# Designing a minibinder against Ipomoea small ubiquitin-related modifier 2-like

Target sequence: MSGDDRMIELFILFHQDGIRSKVRCRRDKMTKILLVAYCDKKQLEYGDIRFLYEGKRLPVKKTPNEMGMKDGDEIEAFMNVQGGGLLAI

Starting binder: SLQEELREGLRDALNNMKEMLEAMKREGVSEEIVNELQALYDENAAKLERGEPVTRKDLRKTWSAYFSLVRRARAEKPDAPFHNFFRFLD

A model of the two together, with the target as the first chain:
Amino acid sequence: MSGDDRMIELFILFHQDGIRSKVRCRRDKMTKILLVAYCDKKQLEYGDIRFLYEGKRLPVKKTPNEMGMKDGDEIEAFMNVQGGGLLAI
Amino acid sequence: SLQEELREGLRDALNNMKEMLEAMKREGVSEEIVNELQALYDENAAKLERGEPVTRKDLRKTWSAYFSLVRRARAEKPDAPFHNFFRFLD
Repeated sequence: MSGDDRMIELFILFHQDGIRSKVRCRRDKMTKILLVAYCDKKQLEYGDIRFLYEGKRLPVKKTPNEMGMKDGDEIEAFMNVQGGGLLAI
Repeated sequence: SLQEELREGLRDALNNMKEMLEAMKREGVSEEIVNELQALYDENAAKLERGEPVTRKDLRKTWSAYFSLVRRARAEKPDAPFHNFFRFLD
């Protein structure tokens, strides 16, 4: 039985632990929901994590379709450098 | 501002909850789970309407409670098309 055409399978790689998580999500829904759920699952604070796609900051309000994502694509998650506002002094 | 971002985040959660409530009712998820999600929605919607400040901690707890309810709904209806959300594949 084939999969649902509205869905896309992606990987999220958390660089701190090197663990790649496989996820399935809607191609037409904003990516932020997936990323928040990912952080909840990993017991990470969403605001502490930077997400990149193809080397650039992932625009979390865009959908996978809007970003041109394909099945098997990878999102990279990094622990943010603490105190970004502090360093901006 | 941080408060504007947190309020937007709560609104994102509420929109997602509204869609999930409709899906749960459509798919026949138990009244226990549906009522818990409805209560979570109503509590947070009232917070926004009253103009209460949104804290990072409360927003995180709201998302976590919501995802817990989604997991329970999926356990009841493993074949239901809750795919308009997400699932982790190991």

Nothing here is measured: all structures and effects on binding are a model's predictions.

## Charged and aromatic contacts along the helices and tail

Basically, Arg71→Val/His83→Asp/Arg87→Asp in the binder pushes predicted binding sharply downward. In the starting design, Arg71 forms a salt bridge with target Asp40, His83 grazes target Met7, and Arg87 pairs its backbone with target Arg24. Acid beside that arginine looks sensible, but valine cannot keep the bridge to Asp40. The mutant has no reliable pose, so the cause stays open.

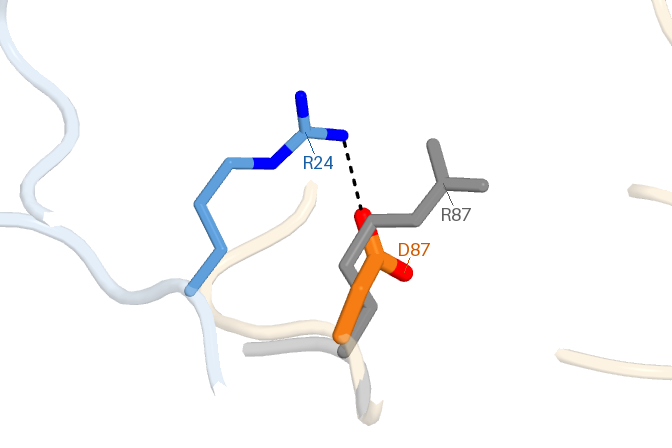
Arg87→Asp beside target Arg24, with the old side chain gray, the new one orange and target residues blue. Here and below, any dashes link polar atoms that lie close in one sampled model; the text follows the consensus of the predictions, so the two can differ.

Computationally, the binder carrying Asp12→Glu compares unfavorably with the starting design. Asp12, in the first helix, rests on target Met30 and bridges to target Lys32 and Lys61. Glutamate keeps the charge and adds a methylene, yet the pose becomes uncertain, and the contacts do not say why.

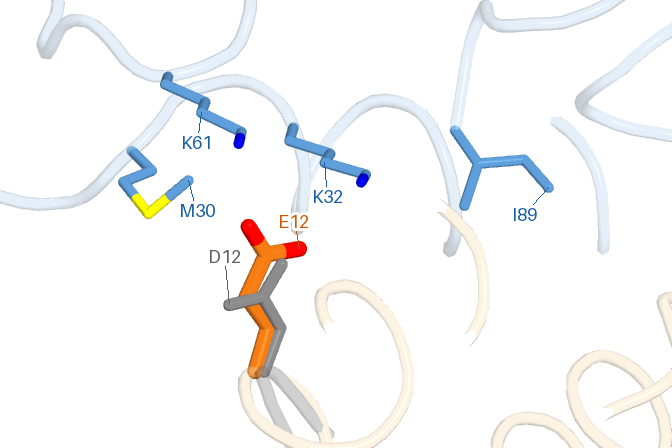
Asp12→Glu with target Met30, Lys32, Lys61 and Ile89.

With Arg60→His/Phe85→Val, predicted binding weakens greatly. Arg60, in the third helix, pairs with target Glu45, while loop residue Phe85 brushes target Arg24, Cys25 and Arg26. Short, mostly neutral histidine is probably a poor partner for the acid, although no dependable pose is available to check this.

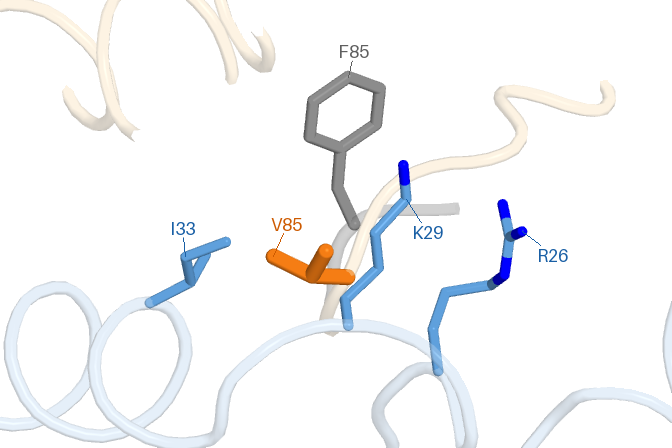
Phe85→Val with target Arg26, Lys29 and Ile33.

Arg60→Trp/Trp63→Leu/Phe88→Asp appears to impair modelled binding severely, leaving no trustworthy pose. Besides giving up the charge facing target Glu45, it shrinks Trp63, which covers target Ile33 and Val36. It also replaces Phe88, a strand residue lying against target Val23, Ala37, Tyr38 and Lys41. Burying a carboxylate in such a largely nonpolar site would be costly.

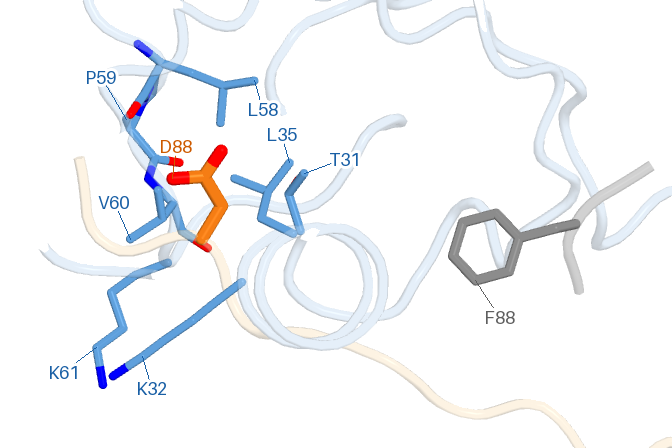
Phe88→Asp, with the mutant laid onto the earlier design's pose, shown with target Thr31, Lys32, Leu35, Leu58, Pro59, Val60 and Lys61.

What Ser64→His/Phe85→Ser/Phe88→Glu does, basically, is reduce predicted binding drastically. Ser64 had hydrogen-bonded to target Asp40, and both phenylalanines give way to polar residues. Again the binder cannot be placed with confidence. Acid at 88 is a suspect shared with the previous mutant, though neither isolates it. The starting design remains the best so far.

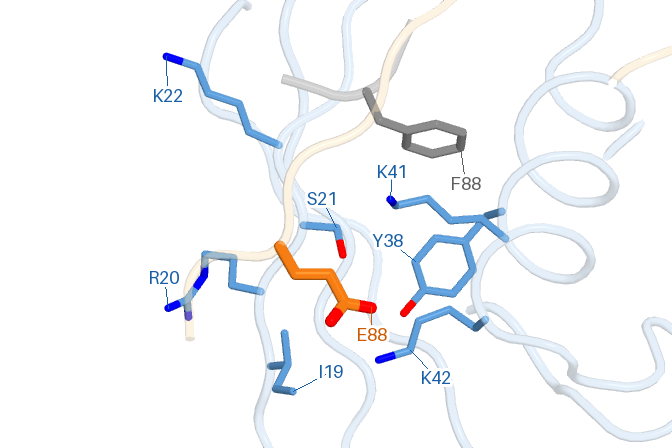
Phe88→Glu, with the mutant laid onto the earlier design's pose, shown with target Ile19, Arg20, Ser21, Lys22, Tyr38, Lys41 and Lys42.

## The strand edge and the lysines facing the first helix

Basically, Asp12→Glu/His83→Leu/Leu89→Asp pushes predicted binding upward, and all three substitutions are carried forward. Glu12 keeps aspartate's partners, and Leu83 has no steady contact. Asp89 retains the backbone hydrogen bond and packing with target Lys22 but leaves target Glu9 and Arg24. Elsewhere, binder Glu8 and Trp63 lose packing on target Lys61 and Ile33, respectively. Acid may suit the basic strand edge, though no new salt bridge appears. Since Asp12→Glu alone did worse, the gain presumably needs at least one of its companions.

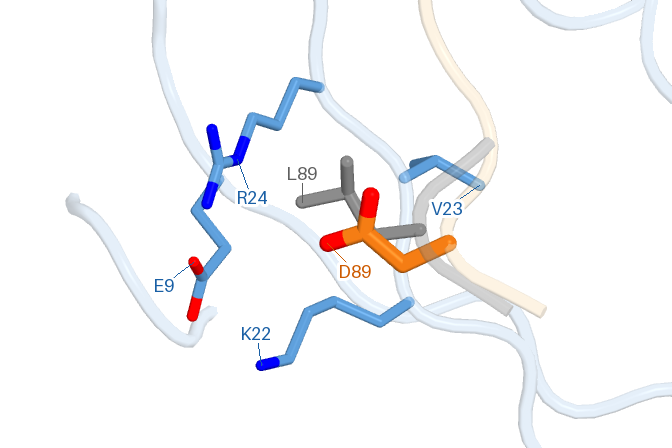
Leu89→Asp with target Glu9, Lys22, Val23 and Arg24.

Computationally, the binder carrying Asn16→Glu compares favorably with the best design so far, and replaces it. This first-helix position still lies against target Ile33 and now also forms a salt bridge with target Lys29. Glutamate seems to serve both, offering methylenes to the isoleucine and charge to the lysine. The gain comes despite binder Phe86 slipping off target Ile33 and Phe88 off target Leu34.

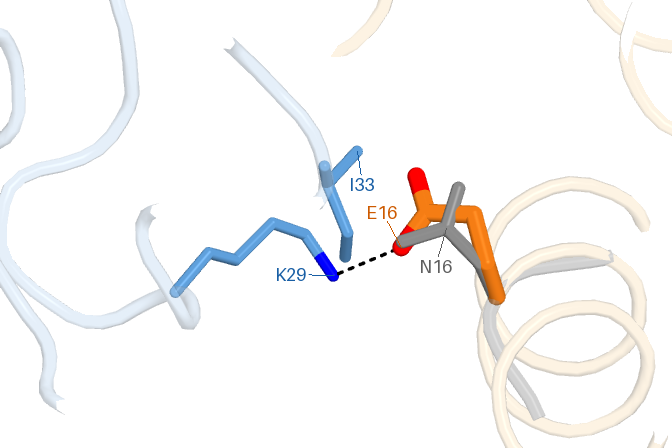
Asn16→Glu with target Lys29 and Ile33.

With Glu8→Lys/Glu12→Tyr, predicted binding weakens greatly, and no reliable pose remains. Glu8 had only skimmed target Lys61, but Glu12 bridged to both target Lys32 and Lys61. Removing these acids and adding a positive charge probably makes the helix a poor match for the lysines.

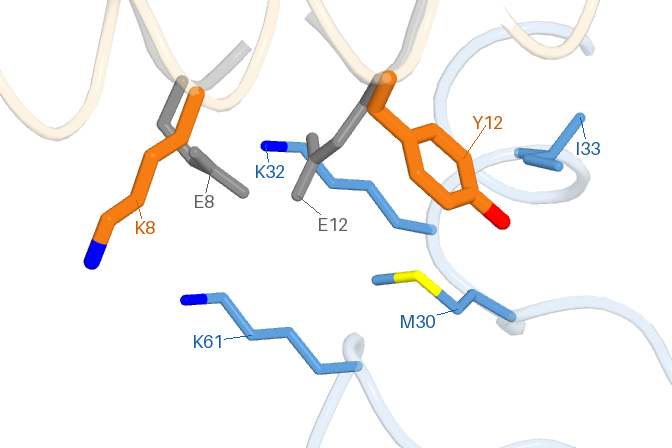
Glu12→Tyr and Glu8→Lys with target Met30, Lys32, Ile33 and Lys61.

## The groove between the target's strand and helix, and its rim

Ala23→Asp/Phe86→Ile appears to improve modelled binding, giving a new best design so far. Binder position 23 makes no lasting contact before or after. In the loop, Phe86 touched target Val23, Leu34, Ala37 and Tyr38, whereas Ile86 touches target Cys25, Ile33, Leu34 and Ala37. Binder Asn84 also gains a hydrogen bond to target Lys29, and Glu12 now packs against target Lys32. The compact, branched side chain may seat the loop better, although Asp23 could contribute.

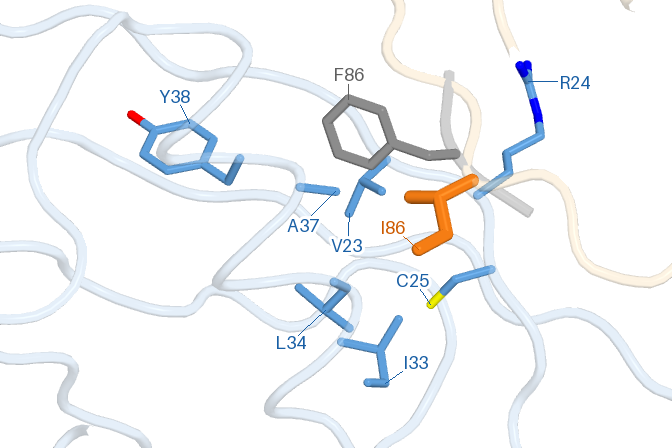
Phe86→Ile with target Val23, Arg24, Cys25, Ile33, Leu34, Ala37 and Tyr38.

What Glu16→Val/Glu19→Asp does, basically, is reduce predicted binding. Asp19 preserves its bridge to target Lys29, while Val16 keeps only the contact with target Ile33. Binder Asn84 also lets go of Lys29, and Trp63 of Ile33. The lost charge at 16 is a plausible cause, and the mutant is set aside.

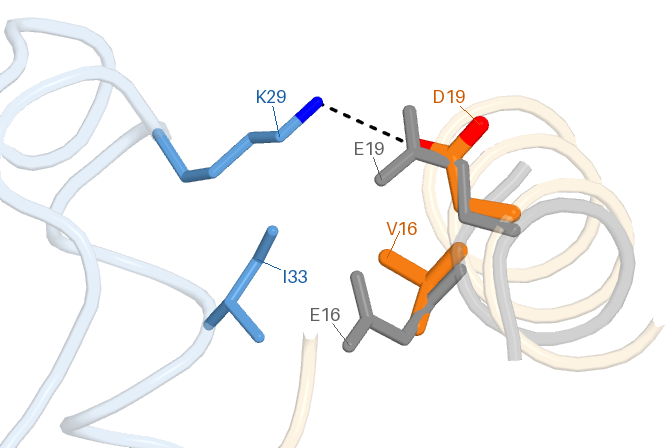
Glu16→Val and Glu19→Asp with target Lys29 and Ile33.

Basically, Leu6→Asn/Phe85→Tyr pushes predicted binding downward. Asn6 gives up leucine's nonpolar contact with target Ile89. Tyr85 settles against target Arg26 and Lys29, and binder Arg56 gains a bridge to target Glu45. However, the binder loses the Asn84 hydrogen bond and Ile86's contact with target Cys25. The new contacts apparently do not repay the losses, so neither substitution is kept.

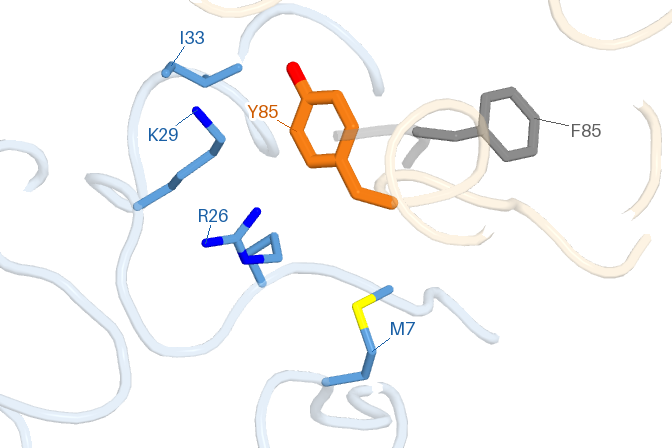
Phe85→Tyr with target Met7, Arg26, Lys29 and Ile33.

Computationally, the binder carrying Glu16→Asn/Leu83→Tyr/Ile86→Phe compares very unfavorably with the best design so far. Asn16 loses the bridge to target Lys29 and hardly reaches target Ile33, and Tyr83 finds no steady partner. Phe86 gains a backbone hydrogen bond with target Arg24 but leaves target Cys25 and Leu34. Undoing the substitutions at 16 and 86 together probably explains much of the drop.

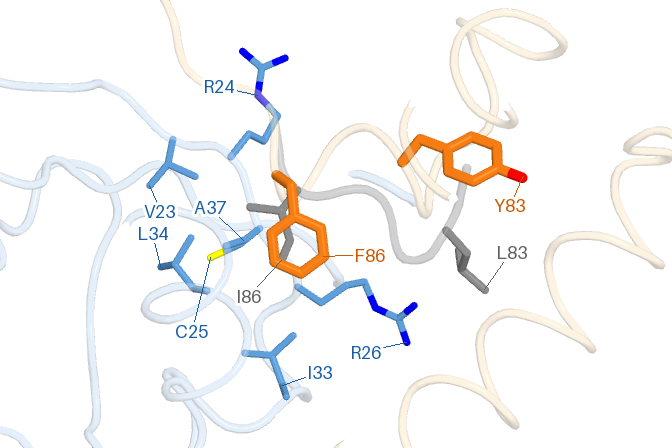
Ile86→Phe and Leu83→Tyr with target Val23, Arg24, Cys25, Arg26, Ile33, Leu34 and Ala37.

With Glu12→Asp/Leu83→His/Asp89→Leu, which restores three starting residues, predicted binding weakens. Asp12 keeps its salt bridges but stops packing on target Lys32. His83 is as peripheral as leucine was, and Leu89 holds target Lys22 as aspartate did. Binder Ile86 also loses target Cys25. These modest shifts single out no cause, but the result supports keeping the earlier trio together.

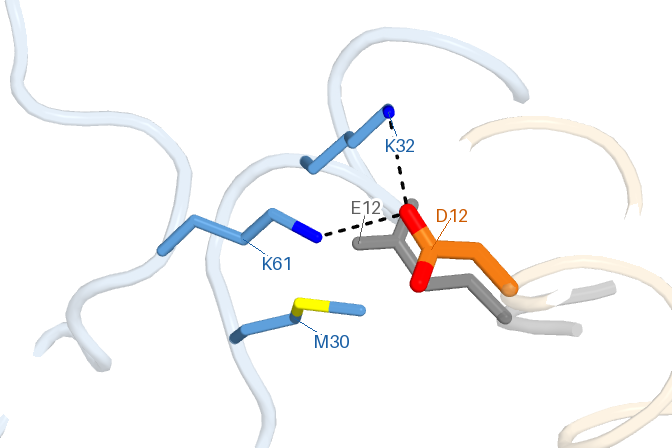
Glu12→Asp with target Met30, Lys32 and Lys61.

## Around target Lys29 and Ile33

Glu16→Val/Arg56→Leu/Trp63→Phe appears to impair modelled binding severely, and the mutant is discarded. It removes an acid paired with target Lys29, replaces an arginine resting on target Ile89, and shrinks the ring covering target Ile33 and Val36. These losses may add up, but the pose is too uncertain to tell.

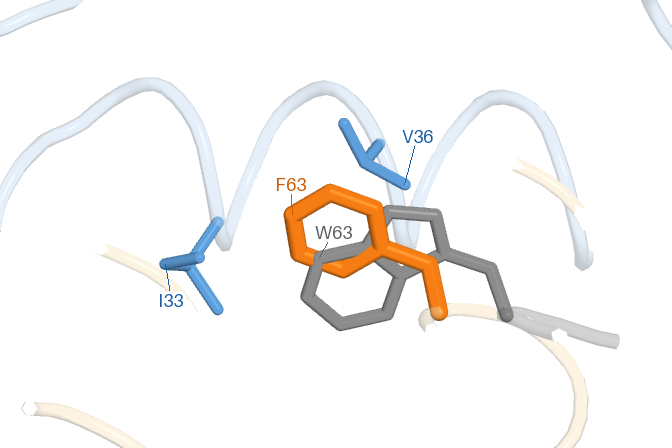
Trp63→Phe with target Ile33 and Val36.

What Glu16→Tyr/Trp63→Met/Ser64→Arg does, basically, is reduce predicted binding drastically. Tyr16 lies against target Lys29 and Ile33 but cannot form a salt bridge. Met63 only grazes target Ile33, where tryptophan covered it and Val36. Arg64, despite its charge, engages target Asp40 no better than serine, and binder Glu12 loses its bridge to target Lys61. Both charge pairing and nonpolar cover seem to suffer, and nothing is kept.

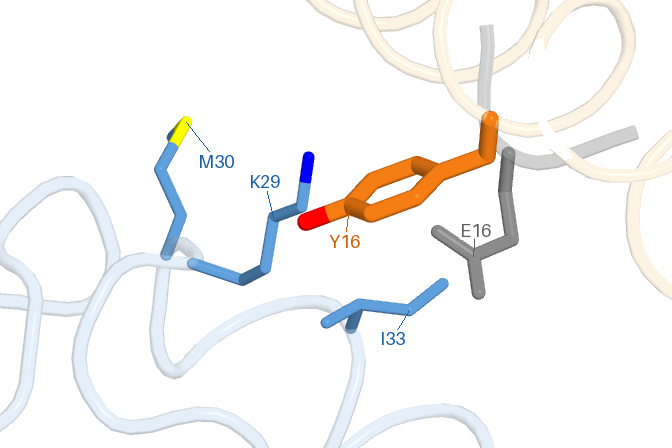
Glu16→Tyr with target Lys29, Met30 and Ile33.

Basically, Glu16→Met pushes predicted binding sharply downward. Methionine has similar reach and still packs on target Ile33, but the bridge to target Lys29 disappears. So do the binder's Asn84 hydrogen bond, Glu12's packing on target Lys32 and Ile86's on target Cys25. A new backbone hydrogen bond from binder Phe85 to target Arg26 does not compensate. This lone substitution suggests that the charge at 16 matters, perhaps also by steadying neighboring contacts.

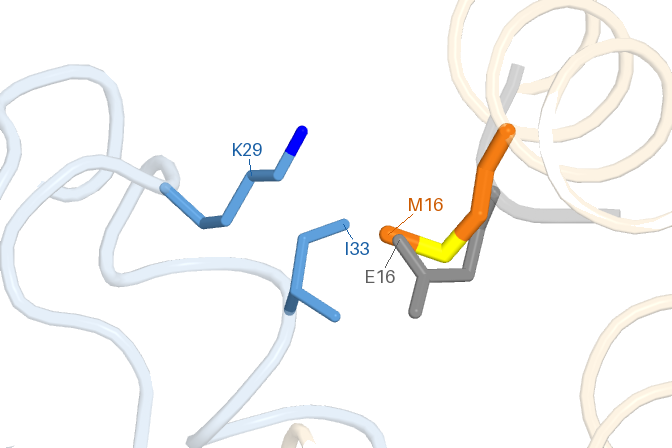
Glu16→Met with target Lys29 and Ile33.

## The complex as a whole

The best design overall carries Asp12→Glu/Asn16→Glu/Ala23→Asp/His83→Leu/Phe86→Ile/Leu89→Asp. It is predicted to bind far better than the starting design, with a confidently modelled interface.

Final binder: SLQEELREGLREALNEMKEMLEDMKREGVSEEIVNELQALYDENAAKLERGEPVTRKDLRKTWSAYFSLVRRARAEKPDAPFLNFIRFDD

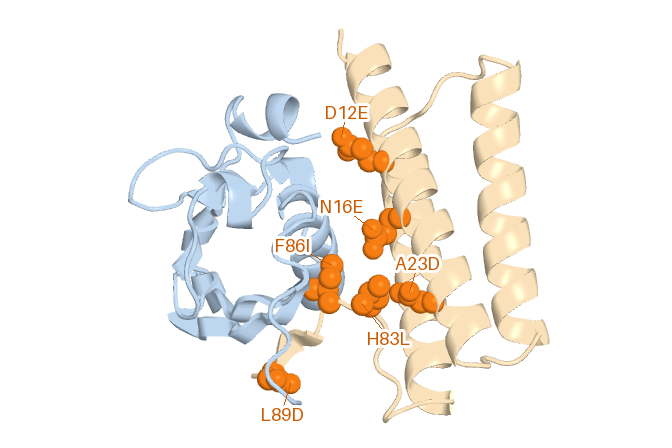
The final complex, with the target pale blue, the binder pale orange and side chains that differ from the start as orange spheres.

## What this target wants from a binder

The predictions favor acids along the binder's first helix: at 12 for target Lys32 and Lys61, and at 16 and 19 for target Lys29. Glu16 has the clearest support, while Glu12 succeeds only alongside other substitutions. The favored design also keeps Arg60 and Arg71 opposite target Glu45 and Asp40.

Nonpolar side chains cover the center. Binder Trp63 and Phe67 lie on the target's helix, and Ile86 and Phe88 sit between that helix and the neighboring strand. Binder residues 87 and 89 pair their backbones with target Arg24 and Lys22. At the margins, binder Leu6 rests on target Ile89, and Asp90 bridges to target Lys41.

The predictions argue against neutral residues at 16. Less firmly, because the substitutions came in groups, they disfavor positive charge near the target's lysines, smaller residues at 63, acids at 88, and losing the arginines at 60 and 71.